# Side-chain replacements in a minibinder against an endolysin

A tryptophan in a loop of the target, an endolysin, was the most distinctive residue of the site, which also took in neighboring helices and a stretch of strand and loop. The binder was a 76-residue miniprotein. All structures and binding outcomes described here were computed, and none was measured.

Target sequence: MRVSENGINLIKQFEGCRLTAYQDSVGVWTIGYGWTQPVDGKPVGKGMTITQQKADDLLKQGVIQYENGVNSLVKVQLNQNQFDALVDFAYNLGVNALKGSTLLRKINTGDYAGAANEFTKWNKAGGKELVGLTRRREAEKSLFLS

Starting binder: MFMEILMKEILKFLSKKEIKEYMKNPEVFFEKFKEAFHKSEAFKDYELDEEDLKGLFENYFELLKRYEKMGWFDRQ

In silico complex, binder last:
Amino acid sequence: MRVSENGINLIKQFEGCRLTAYQDSVGVWTIGYGWTQPVDGKPVGKGMTITQQKADDLLKQGVIQYENGVNSLVKVQLNQNQFDALVDFAYNLGVNALKGSTLLRKINTGDYAGAANEFTKWNKAGGKELVGLTRRREAEKSLFLS
Amino acid sequence: MFMEILMKEILKFLSKKEIKEYMKNPEVFFEKFKEAFHKSEAFKDYELDEEDLKGLFENYFELLKRYEKMGWFDRQ
């Protein structure tokens, strides 16, 4: 399967977009929707700028590995909304996090209701700065159930 | 965003120097990662089992290997 426009919009909603390179809170040069790899062969660094169209293209390129991860790990049929929710989860937490997760295990045993409840286990964060994680997991769960 | 928050929180308990040294022994590092994860105010209330945490650790470890190649451990 491939991510739909709804899945892309979910990722965009929570990743945010910066068209001028910046260093994140741990000093990693970042541009676009969380892109840290080279852009047209050039490492992300001070002064780099991209267009909104380039940011969108990089996101669509970057999402492929997470689509591949979900397609490889899930052994049951998914509807498009379920697939999109899992791609967002993997984009945010990593394919290895999905691979080891109780979320994936419940999906692969056909327990979709139980799987939906697993999303919120990844959003119990202290402090206001982590409210965004709660909202993201709730959006993924809502999409998964629709 | 989640991985950025996780990296920042782990750095409150393990220095870059310690992390680089622990990367030589992933089994020991996973135990230290779990200790830091459960002490973190951001993550202490997470109800994740050992397999959940192992998967998260593996992603975190792969990210550290990528950042090592980018010179991240050489920055102050």

At the start, the binder's Y46, L48, D52 and L56 gathered around that tryptophan, W122. Helix 1 of the binder lay against target D24 to V26, L93, L130 and L133, while helix 4 ran along target L93 to R105. Each variant was built on the working design, the best so far, and compared with it. All replacements refer to binder residues.

## M3A

With M3A in place, predicted binding fell. M3, in helix 1, had grazed target N92 and L93, and alanine kept only a faint contact with N92. Binder A42 gained contact with target L130. The methionine may have filled useful space beside L93 despite its light touch. The starting sequence remained the working design.

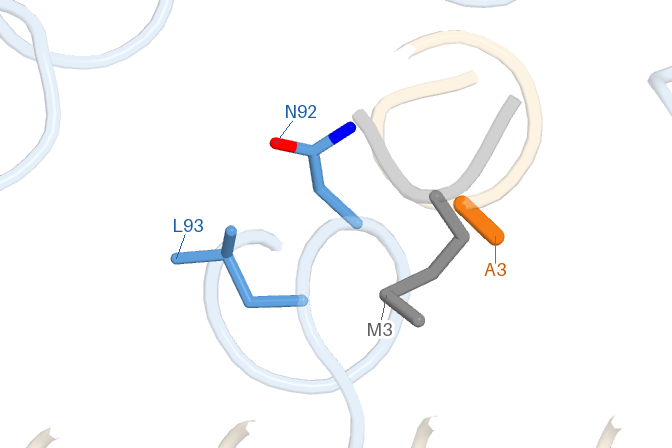
M3A beside target N92 and L93, with the old side chain in gray, the new one in orange and target residues in blue. Dashes in these pictures mark polar contacts in a single prediction; the text follows the consensus of the predictions, so the two can differ.

## D45E/L48G/D49R

Carrying D45E/L48G/D49R, the binder was predicted to attach far less firmly. All three positions lay in a loop. The longer E45 rested more fully on target K124, but glycine gave up L48's contacts with target K121 and W122. D49 had formed a hydrogen bond to target T102 and a salt bridge to R105, whereas arginine only skimmed K121 and W122.

The binder shifted on the target, and its Y46 came away from W122. Lost hydrophobic cover and a reversed charge near R105 were both plausible causes, but could not be separated. The variant was dropped.

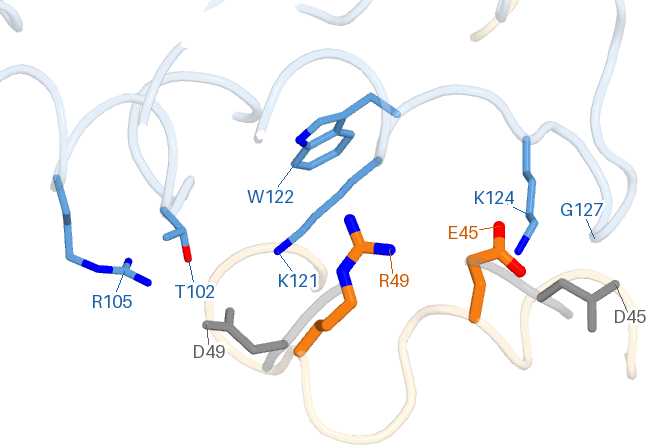
D49R and D45E with target T102, R105, K121, W122 and K124.

## M3F

Once M3F was made, the modelled grip was much looser than the working design's. Phenylalanine pressed on target L93 more fully than methionine had, yet in helix 4 the binder lost hydrogen bonds from D52 to target G100 and T102 and from G55 to target A97. The rigid ring may have changed how the binder sat. With alanine also unfavorable, position 3 seemed to suit a flexible side chain of intermediate bulk, and M3 stayed.

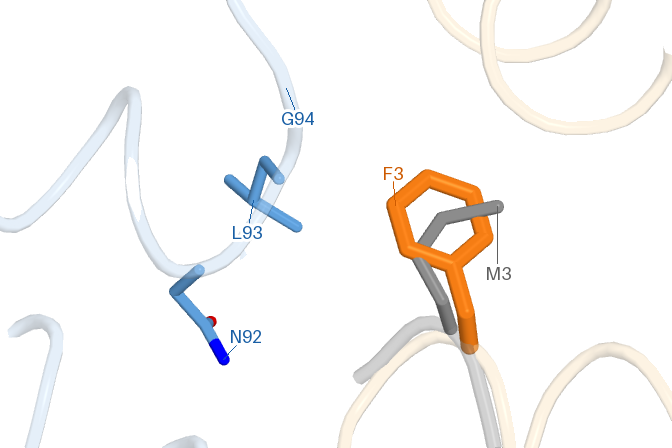
M3F beside target N92, L93 and G94.

## L56I/E62D/R75K

Judged against the working design, the L56I/E62D/R75K variant's predicted hold was far looser. In helix 4, I56 still met target W122, and D62 formed a hydrogen bond to target N96, which E62 had only brushed. In the C-terminal loop, K75 lost arginine's hydrogen bond to the backbone of target G27.

Binder N59 gained bonds to N96, but the helix 4 bonds lost with M3F disappeared again. Isoleucine, which branches close to the backbone, might have disturbed the helix's seating, though no single replacement could be blamed. None was kept.

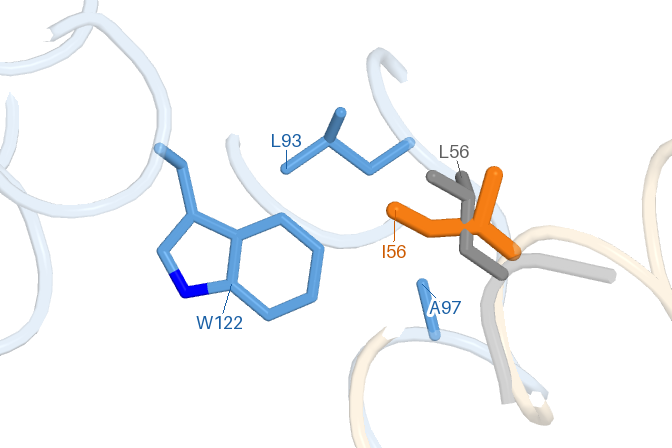
L56I among target L93, A97 and W122.

## Y46Q/E47L/G55N

With Y46Q/E47L/G55N in place, predicted binding fell sharply. The binder could not be placed reliably, so the new contacts were unknown. Previously, loop residue Y46 had lain along target W122 to A125, E47 had grazed target K121 and K124, and G55 had bonded backbone to backbone with target A97. Removing the aromatic ring could have been costly, as could adding a side chain where helix 4 approached so closely. All three were discarded.

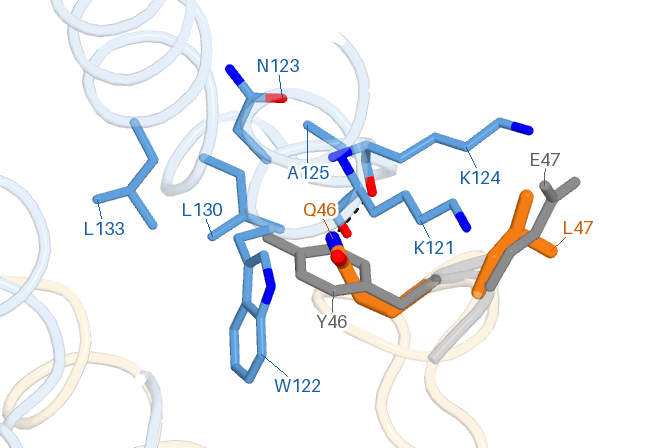
Y46Q and E47L with target K121 to A125, L130 and L133.

## L56E

Carrying L56E, the binder was expected to attach far less firmly. Leucine had rested against target W122, and with glutamate no dependable bound arrangement emerged. A carboxylate is costly to strip of water, and this hydrophobic spot probably offered nothing in return. This lone replacement singled out position 56 as sensitive, and leucine was retained.

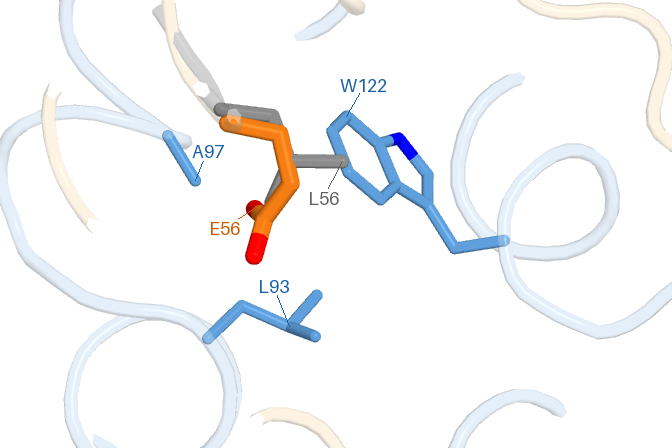
L56E with target L93, A97 and W122.

## Y46F/E47D/E51I

Once Y46F/E47D/E51I was made, the computed grip was looser than the working design's. F46 kept a ring against target W122 to K124 and reached L130, but lacked tyrosine's hydrogen bond to the W122 backbone. D47, like E47, touched the target only lightly. I51, in helix 4, gave up the salt bridge to target R105, and binder D49 lost its own links to R105 and T102. Leaving R105 without these acidic partners was one likely cost among several. The working design was unchanged.

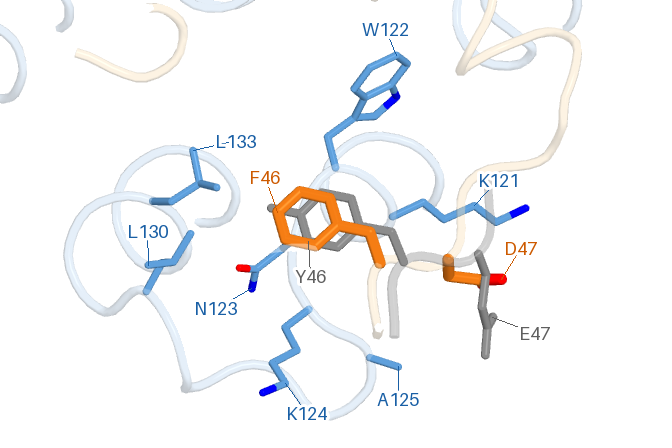
Y46F and E47D with target K121 to A125, L130 and L133.

## E51D/Y67M/W72N

Relative to the working design, E51D/Y67M/W72N had a much looser predicted hold. D51 preserved the salt bridge to target R105, and M67 in helix 4 kept tyrosine's contact with target V28 while adding V26. Loop residue W72 had donated a hydrogen bond to the V26 backbone, but asparagine made no lasting contact.

Binder R75 also lost its bond to target G27, and helix 4 lost bonds to A97 and T102. The two aromatic residues may have braced the binder's C-terminal end, although neither was tested alone. The variant was set aside.

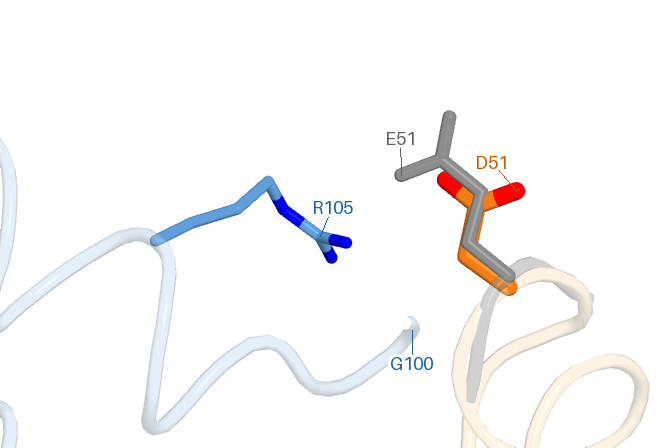
E51D beside target G100 and R105.

## D52E/M70S/R75Q

With D52E/M70S/R75Q in place, predicted binding rose. E52, in helix 4, retained aspartate's hydrogen bonds to target G100 and T102. It traded contact with W122 for contact along G100 to T102 and formed a salt bridge with K121, despite approaching the like-charged E118. S70 gave up methionine's faint contacts with target V28 and T36, while Q75 preserved the bond to the G27 backbone.

Elsewhere, binder F2 reached W122, and K8 and L11 met V26, though Y46 and D49 lost their hydrogen bonds to W122 and T102, respectively. Glutamate's extra reach was a plausible explanation, but the gain belonged to the set. All three entered the working design.

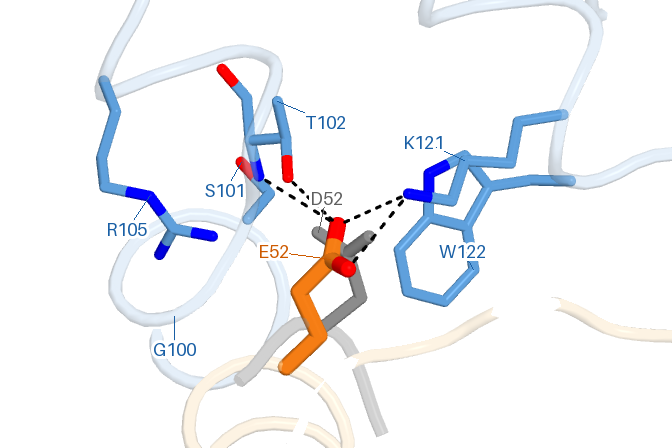
D52E with target G100, S101, T102, R105, K121 and W122.

## E4Q

Carrying E4Q, the binder was predicted to attach less firmly. E4, in helix 1, sat close to the like-charged target D24, which made a neutral amide look attractive. However, it also hydrogen-bonded to the side chain and backbone of target S25. Glutamine lost these bonds and merely leaned on D24. The bonds apparently outweighed any repulsion, and E4 stayed.

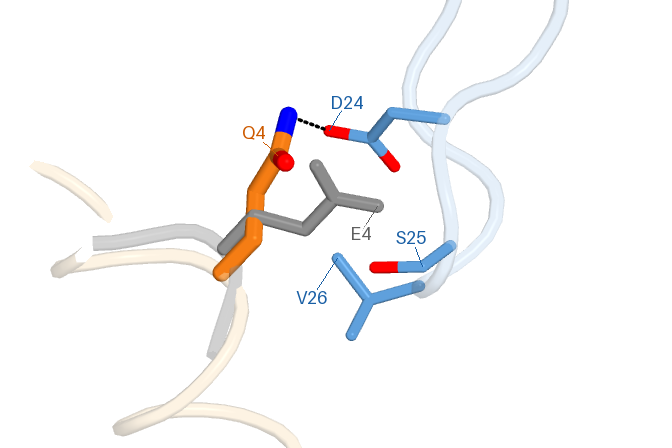
E4Q beside target D24, S25 and V26.

## E51K

Once E51K was made, the modelled grip was looser than the working design's. Glutamate had touched target G100 and paired with R105, whereas lysine put a positive charge beside that arginine. Binder E52 also lost its backbone bond to G100. A new salt bridge from binder E47 to target K124 did not make up the difference. The result suggested that R105 favored an acid here, and E51 was kept.

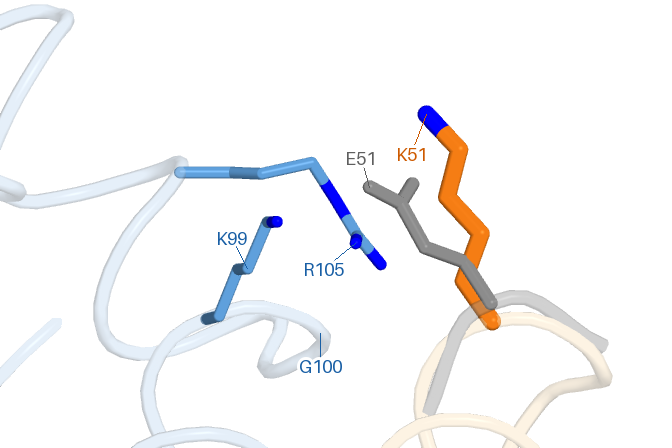
E51K with target K99, G100 and R105.

## F43L

Compared with the working design, the F43L variant's predicted hold was firmer. Both side chains at this loop position only grazed target K124, so the direct contacts did not explain the gain. Elsewhere, binder D45 settled against K124 and M3 against target L93, while F2 left W122. The smaller residue may have let the loop adjust. F43L joined the working design.

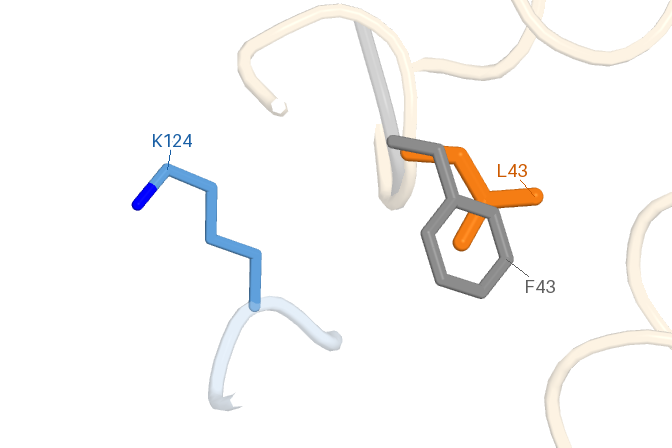
F43L beside target K124.

## E4K

With E4K in place, predicted binding fell steeply. Lysine lay against target D24 but formed no salt bridge with it, and glutamate's hydrogen bonds to S25 were gone. As with glutamine, bonds had been lost without substitutes, although the contacts did not show why this penalty was larger. An opposite charge nearby was not enough, and the replacement was dropped.

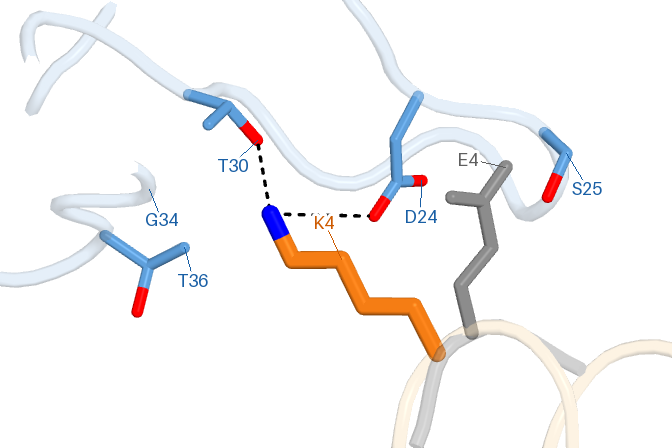
E4K with target D24, S25, T30, G34 and T36.

## E4T

Carrying E4T, the binder was expected to attach about as firmly as the working design. Threonine also lost the bonds to target S25, but it formed a hydrogen bond to D24 and removed the like-charge pairing. Across the replacements tried here, the apparent requirement was a hydrogen bond to this edge of the site, with either partner serving. Since threonine brought no clear gain, E4 remained.

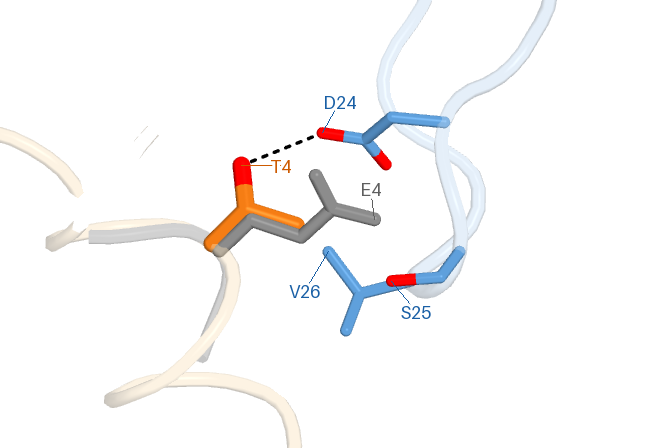
E4T beside target D24, S25 and V26.

## N59S

Once N59S was made, the computed grip was tighter than the working design's. N59, in helix 4, had touched target G94 and hydrogen-bonded to the L93 backbone. Serine bonded to the backbones of L93, N96 and A97. Binder G55 regained its backbone bond to A97, F2 returned to W122 and Y67 reached T36, though E52 lost some contact with G100 and T102.

The small hydroxyl, able both to donate and to accept hydrogen bonds, probably fitted this stretch of backbone better than the amide. N59S was carried forward.

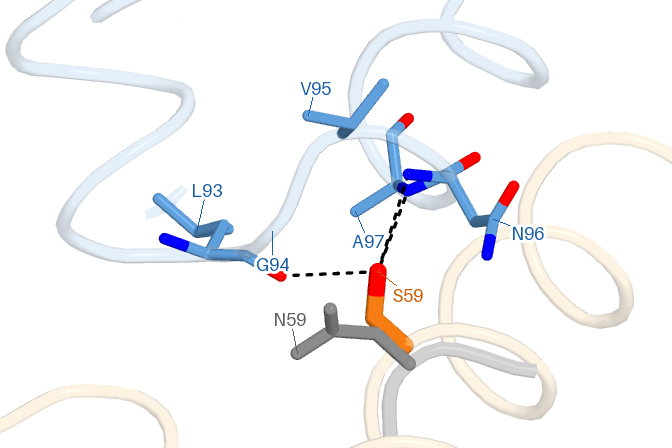
N59S with target L93, G94, V95, N96 and A97.

## E58D

Judged against the working design, the E58D variant's predicted hold was about the same. Both acids rested against target N96 from helix 4, suggesting that length mattered little there. Binder E52 lost its salt bridge to target K121 without an evident penalty, a caution against crediting that bridge alone for the earlier gain. E58 stayed.

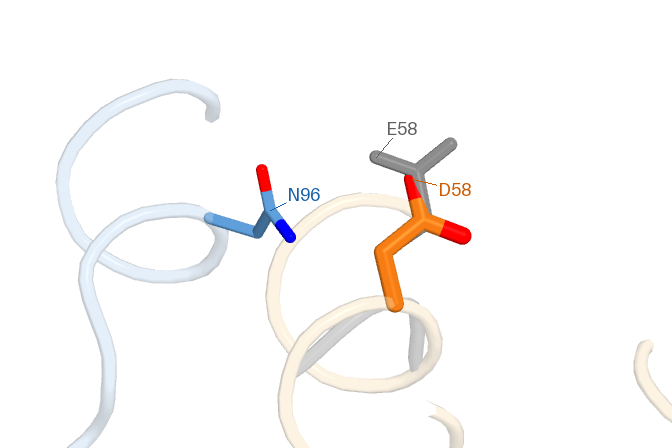
E58D beside target N96.

## The resulting design

The best design overall carried F43L/D52E/N59S/M70S/R75Q. It was predicted to bind far better than the starting sequence, and its interface was modelled with confidence.

Final binder: MFMEILMKEILKFLSKKEIKEYMKNPEVFFEKFKEAFHKSEALKDYELDEEELKGLFESYFELLKRYEKSGWFDQQ

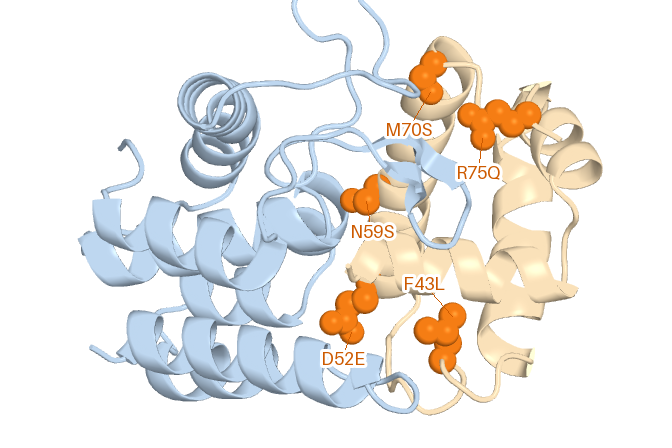
The whole final complex, with the target in pale blue, the binder in pale orange and side chains that differ from the start as orange spheres.

## What the predictions favor at this site

The predictions favored hydrophobic and aromatic cover around target W122, supplied by binder F2, Y46, L48 and L56, with the most direct evidence at position 56. Beside target L93, methionine at position 3 was preferred to alanine or phenylalanine. Along the backbone of target L93 to A97, serine at 59 was favored, accompanied by glycine at 55, which was never tested alone.

Acids at binder positions 49, 51 and 52 suited target R105, T102 and K121. Position 4 needed a side chain that hydrogen-bonded to target S25 or D24, as glutamate and threonine did. Binder Y67, W72 and Q75 held target V26 to V28, though these positions were changed only in combinations. Leucine was preferred to phenylalanine at 43, and either acid served at 58.

The predictions argued against an acid at 56, a positive charge facing R105, and removing an apparent charge clash at 4 when that sacrificed hydrogen bonds without replacing them.